The binder covers a patch of the target where a helix, neighbouring loops and strands present a mix of nonpolar and charged side chains. The target is a putative restriction endonuclease domain-containing protein from the Terrabacteria group, possibly just one domain of it.

Target sequence: MVRHRFSAEDFHRMGEAGILPEDARVELVQGEVLEMSPVGKRHVYALNALLDLLAPLRGQVVLSVQNPLVLEPETEVYPDLVLLRPPREAYRNRLPEGKDALLVIEVAESSLDYDLRVKVPLYAQAGVPEVWVLDLTRDRLHRFSEPQGGAYRYHQTLEEGMLEVLGLSFPLQEVLP

Starting minibinder, 63 residues: SPDDRVYTPAILLILVKKQIAKDKIKLANATSGIDRKEIIEKLKLFGELHDLFVSIIEFNRNN

Co-folded model of the target and the binder:
Amino acid sequence: MVRHRFSAEDFHRMGEAGILPEDARVELVQGEVLEMSPVGKRHVYALNALLDLLAPLRGQVVLSVQNPLVLEPETEVYPDLVLLRPPREAYRNRLPEGKDALLVIEVAESSLDYDLRVKVPLYAQAGVPEVWVLDLTRDRLHRFSEPQGGAYRYHQTLEEGMLEVLGLSFPLQEVLP
Amino acid sequence: SPDDRVYTPAILLILVKKQIAKDKIKLANATSGIDRKEIIEKLKLFGELHDLFVSIIEFNRNN
Repeated sequence: MVRHRFSAEDFHRMGEAGILPEDARVELVQGEVLEMSPVGKRHVYALNALLDLLAPLRGQVVLSVQNPLVLEPETEVYPDLVLLRPPREAYRNRLPEGKDALLVIEVAESSLDYDLRVKVPLYAQAGVPEVWVLDLTRDRLHRFSEPQGGAYRYHQTLEEGMLEVLGLSFPLQEVLP
Repeated sequence: SPDDRVYTPAILLILVKKQIAKDKIKLANATSGIDRKEIIEKLKLFGELHDLFVSIIEFNRNN
């Protein structure tokens, strides 16, 4: 409970040392090292669909796929997809932070409860303006916007209809497997 | 659950101890000066991580 909060530096040292299993995929969340949920075929399909649908935004944003996003000194997550503020060169010598994100997208199946109860509040606290959590267990999308402290003012659930971001629009059905 | 996916300091200590044991064997069998130096550098990093994890476990036990 007390004082086992690892820093991002500690976390990176563990990675460089190679002490974790070779195939382990981990995040640092509020000082704890957590193994990421396994990905299945529905997750893979949905993420690839999102990449295809969001591709026209290249140049207006940097598309970051399962790469680090630093939310606070002891939290470094690897969201499925982030739309980052341009230009790409801004990230040559530093990892992106919550203030750099325009939209974070999590594709959730076994991780749904964790994403909604733990990660979404952390995104809000970091000032991420909008989060999508694609719920593959119920084929619906949770949309969170307008962060205020550790929460979002608006939470919308979409089971059908259009998703919109930066002038781009596509139906939710095009993302769902 | 999230608790099932946590690499606790106790688990991390087990992992680093396994690497120390493996690399000590590699060091004993190494025939190249370059290989020996690389293994020694890795063992130093493992030792630092080992001491960090032990210190966390001991702090938690006493508090």

All structures and outcomes here are computed, not measured, with each effect judged by comparing modelled interfaces. Each variant mutates the template, the best binder so far, and is compared with it.

What does E48R/F53Y, in the binder's second helix, do?

Result: Predicted binding is much weaker, and the variant cannot be placed reliably. In the template, E48 forms a salt bridge with target R13, and F53 rests on target F6, M14 and I19. Charge repulsion, a hydroxyl among nonpolar groups, or both could be responsible.

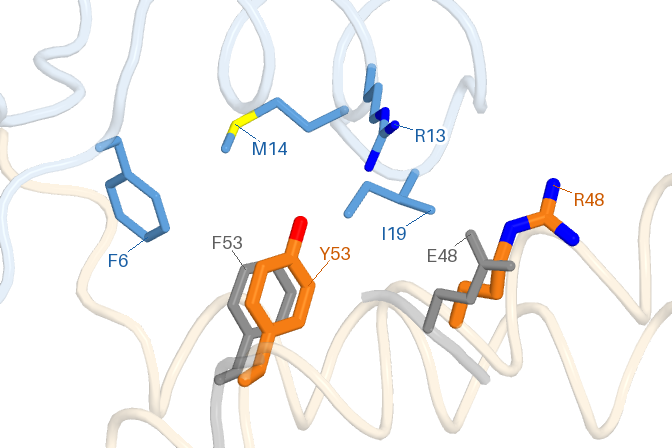
E48R/F53Y is shown with target F6, R13, M14 and I19, with old side chains gray, new ones orange and target residues blue. The close-ups each come from a single predicted structure, whose polar contacts are dashed; only those that persist from model to model count as bonds in the text.

How does P9T/N60V, one mutation in each helix, fare?

Result: Predicted binding is greatly reduced. P9 only grazes target F6, as N60 does target M1, V2 and H4. These faint contacts do not explain the loss, and the variant's pose is uncertain.

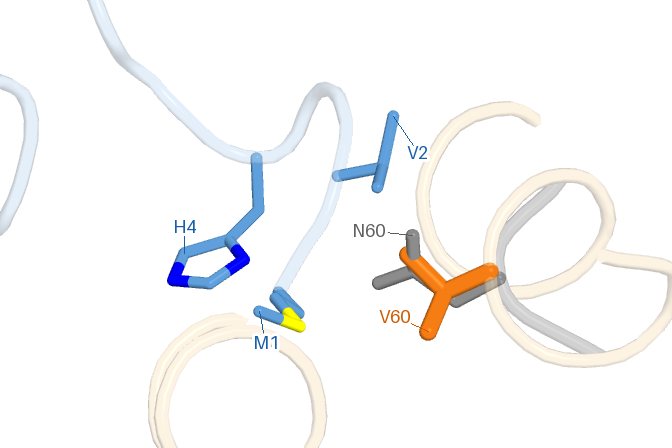
N60V is laid onto the template's pose beside target M1, V2 and H4.

What follows from Y7L, in the loop before the first helix?

Result: Predicted binding is essentially unchanged, and the template stays. Y7 lies against target L20, P21, V26, V33 and E35 and hydrogen-bonds to E35. Leucine retains only P21 and V33, including a backbone hydrogen bond to V33, while binder F46 loses target I19. The ring and hydroxyl appear dispensable here.

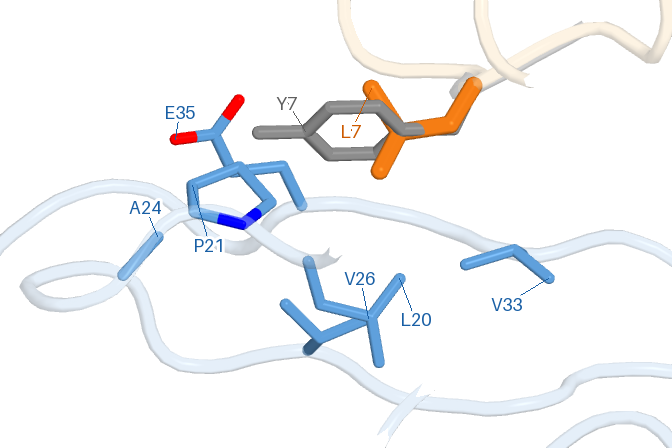
Y7L is shown with target L20, P21, A24, V26, V33 and E35.

What happens with F53L in the second helix?

Result: Predicted binding is far weaker, with no dependable pose. Leucine is still nonpolar, but probably cannot fill the space that the broad ring occupies against target F6, M14 and I19.

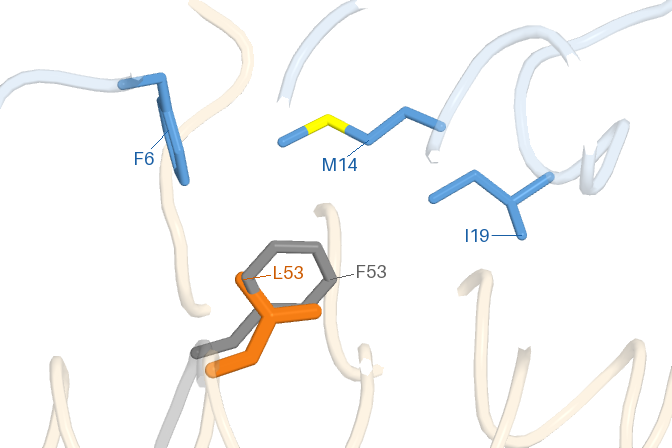
F53L appears beside target F6, M14 and I19.

How does Y7K/L49Y, spanning the loop and second helix, compare?

Result: Predicted binding is reduced. K7 keeps target V33 and forms a salt bridge with E35, but gives up L20, P21 and V26. Y49 trades packing on target R13 for A17 and I19, and hydrogen-bonds to the backbone of M14. Binder L12 loses target M14, and binder E48 loses its bridge to R13. The losses may outweigh the gains, though neither mutation can be blamed alone.

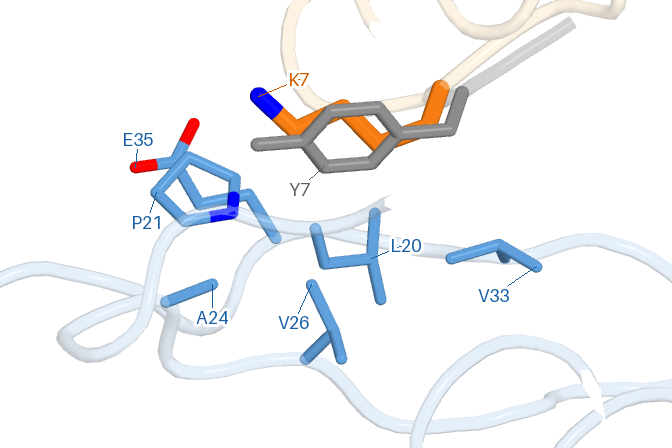
Y7K is drawn with target L20, P21, A24, V26, V33 and E35.

What is the effect of L49I?

Result: Predicted binding is sharply reduced. L49 nestles against R13 and M14 on the target helix, whereas isoleucine merely brushes target R13, A17 and I19. The two are isomers, so shape seems to matter: branching next to the backbone may keep the side chain from reaching M14.

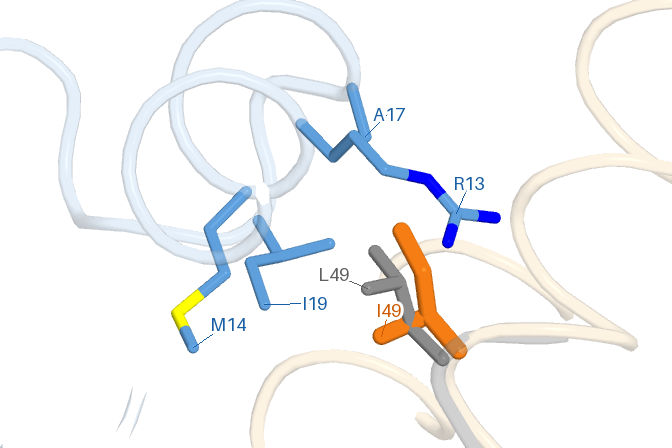
L49I is shown with target R13, M14, A17 and I19.

What does P9R do in the first helix?

Result: Predicted binding is much weaker, and the modelled placement is unreliable. Proline's light touch on target F6 offers little explanation. A long, charged side chain may fit poorly, or proline may help shape the start of the helix.

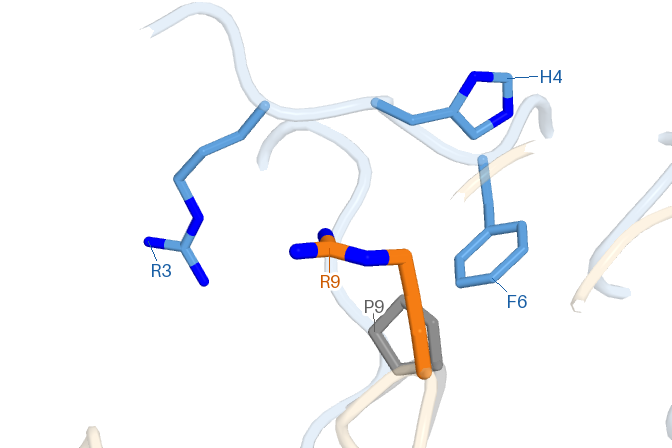
P9R appears with target R3, H4 and F6.

How does L49V fare?

Result: This variant has far weaker predicted binding and no trustworthy pose. Valine is shorter than leucine and branches early like isoleucine, so it plausibly cannot reproduce the packing against target R13 and M14.

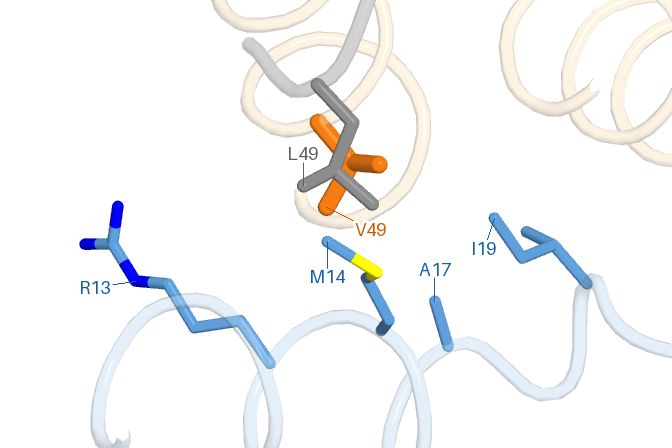
L49V is drawn beside target R13, M14, A17 and I19.

What comes of L12V in the first helix?

Result: Predicted binding is greatly reduced. L12 reaches target F6 and M14, which binder F53 also touches. Valine may leave a gap in this nonpolar cluster, although the new complex is too uncertain to show it.

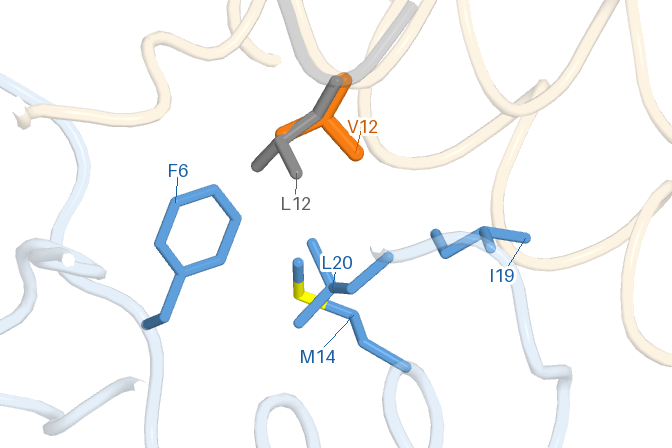
L12V is shown with target F6, M14, I19 and L20.

What does R5G/I56M, in the loop and second helix, do?

Result: Predicted binding is stronger, and this variant becomes the template. Glycine keeps the backbone hydrogen bond to target E35 while shedding arginine's packing on E35 and S37 and its hydrogen bond to S37. Binder Y7 also stops leaning on E35. M56 retains target H4 and F6 and adds the target's own R5. A more flexible loop or the added packing could help, but their effects are not separated.

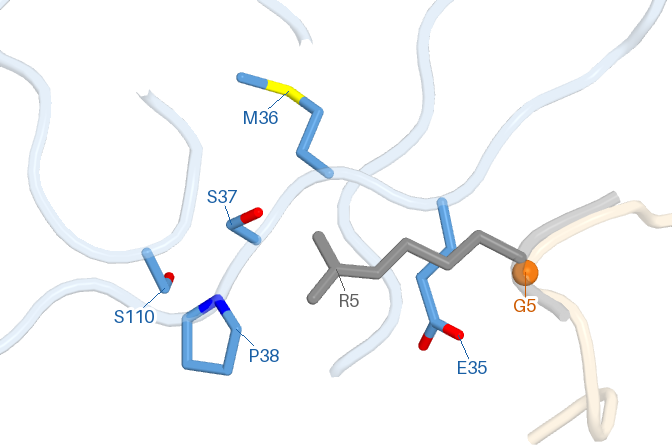
Binder R5G appears with target E35, M36, S37, P38 and S110.

How does L52E, in the second helix, compare?

Result: Predicted binding is much weaker. L52 sits against target F6 and D10. Glutamate gains a salt bridge to target R13 but brings negative charge close to D10, and that repulsion, together with lost packing, probably costs more than the bridge provides.

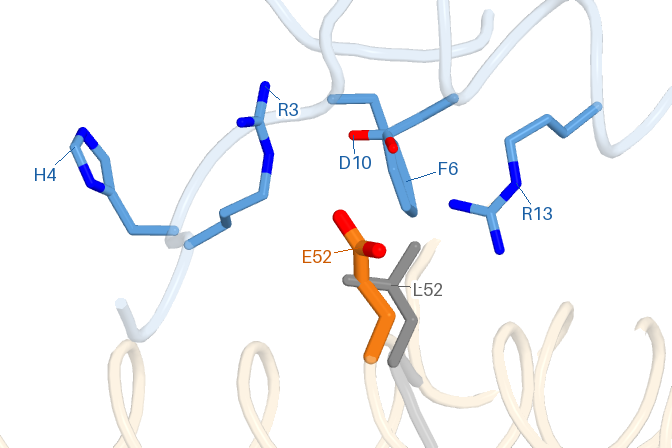
L52E is drawn with target R3, H4, F6, D10 and R13.

What happens with the adjacent mutations E48K/L49K?

Result: Predicted binding is heavily reduced, leaving the pose unresolved. Lysines replace both the salt-bridge partner of target R13 and the leucine lying against R13 and M14. Positive charge likely suits this spot poorly, though each mutation's share is unknown.

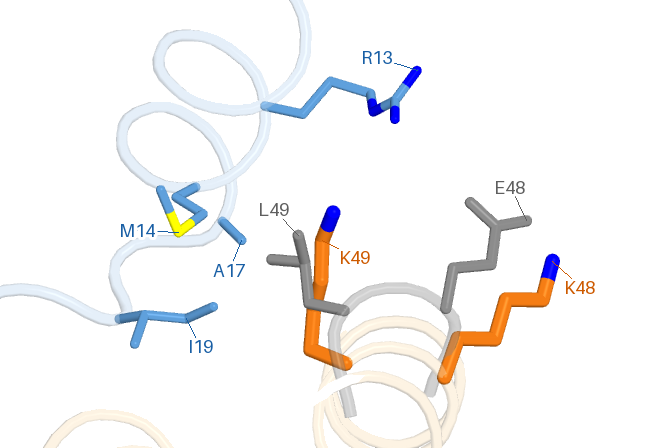
E48K/L49K is shown with target R13, M14, A17 and I19.

What is the effect of F46Y in the second helix?

Result: Predicted binding is improved, and Y46 joins the template. Both rings contact target A17 and I19, so the contacts do not explain the gain. The hydroxyl may be able to face water here.

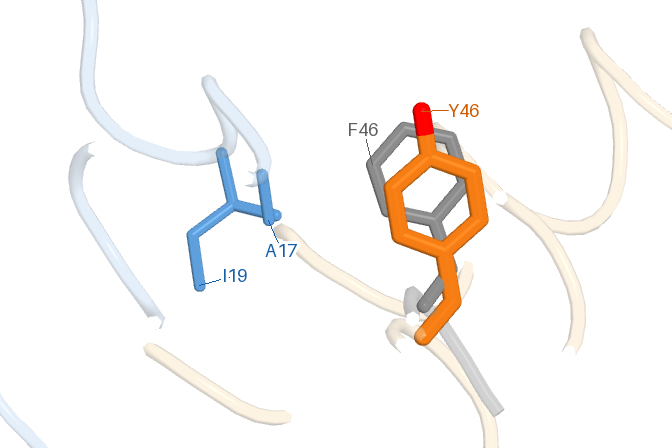
F46Y appears beside target A17 and I19.

What does Y7V do in the loop?

Result: Predicted binding is far weaker. Valine keeps the packing and backbone hydrogen bond with target V33 but loses L20, P21 and V26, and binder Y46 loses target I19. Leucine, tolerated on an earlier template, still reaches P21, which suggests that this position needs nonpolar reach.

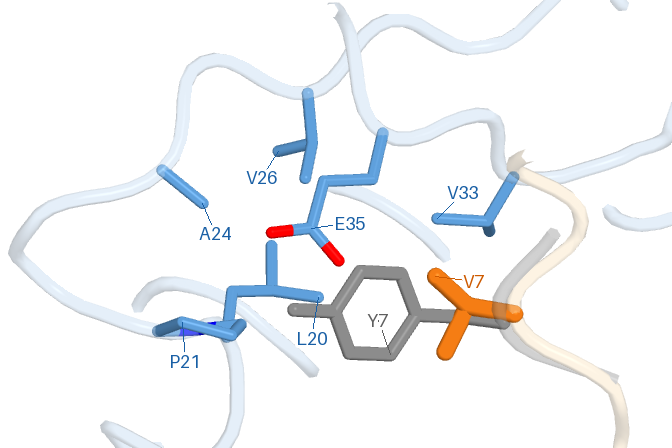
Y7V is shown with target L20, P21, A24, V26, V33 and E35.

How does E48D fare?

Result: Predicted binding is about the same, so the template keeps E48. Aspartate preserves the salt bridge to target R13, suggesting that either length of acid can serve.

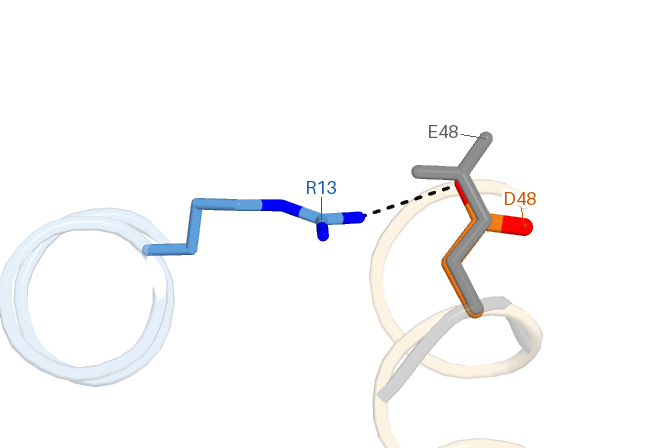
E48D is drawn with target R13.

What follows from M56A in the second helix?

Result: Predicted binding is stronger, and the mutation is kept. Alanine lets go of target R5 but still touches H4 and F6. Binder N60 now rests on target R3 and hydrogen-bonds to the backbone of H4, perhaps because the smaller side chain lets this end of the helix settle closer.

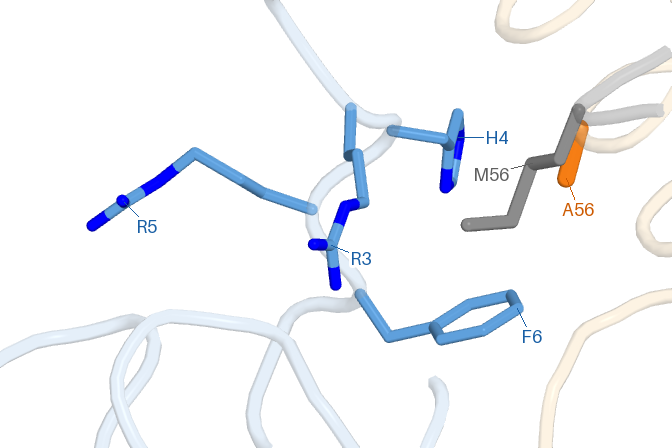
M56A appears with target R3, H4, R5 and F6.

The best design overall carries R5G/F46Y/I56A. Its predicted binding is much stronger than that of the start, and its interface is modelled with confidence.

Final sequence: SPDDGVYTPAILLILVKKQIAKDKIKLANATSGIDRKEIIEKLKLYGELHDLFVSAIEFNRNN

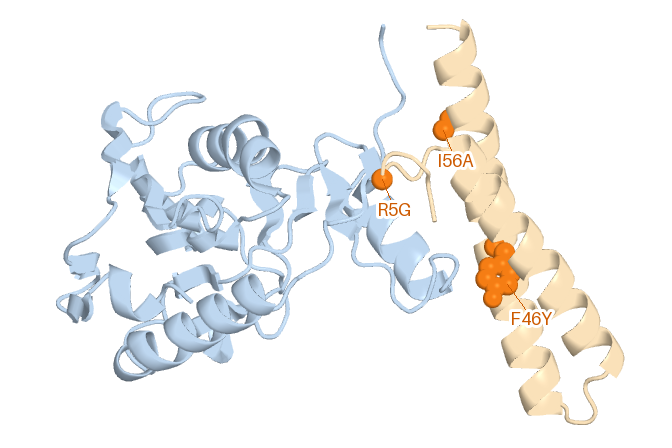
The final complex is shown with the target pale blue, the binder pale orange and side chains that differ from the start as orange spheres.

For this target, the predictions favor a closely fitted nonpolar core, with binder L12, L49, L52 and F53 together covering target F6, M14 and I19. Around it they favor an acid at binder position 48 facing target R13, tyrosine at 46 over target A17 and I19, proline at 9, and a small alanine at 56 beside target H4 and F6. The binder loop pairs its backbone with target V33 and E35, with glycine sufficing at 5 and tyrosine or leucine at 7. The predictions argue against valine at 7, 12 or 49, isoleucine at 49, leucine at 53, arginine at 9 and glutamate at 52. Positive charge facing target R13 also looks unfavorable, though that evidence comes only from paired mutations.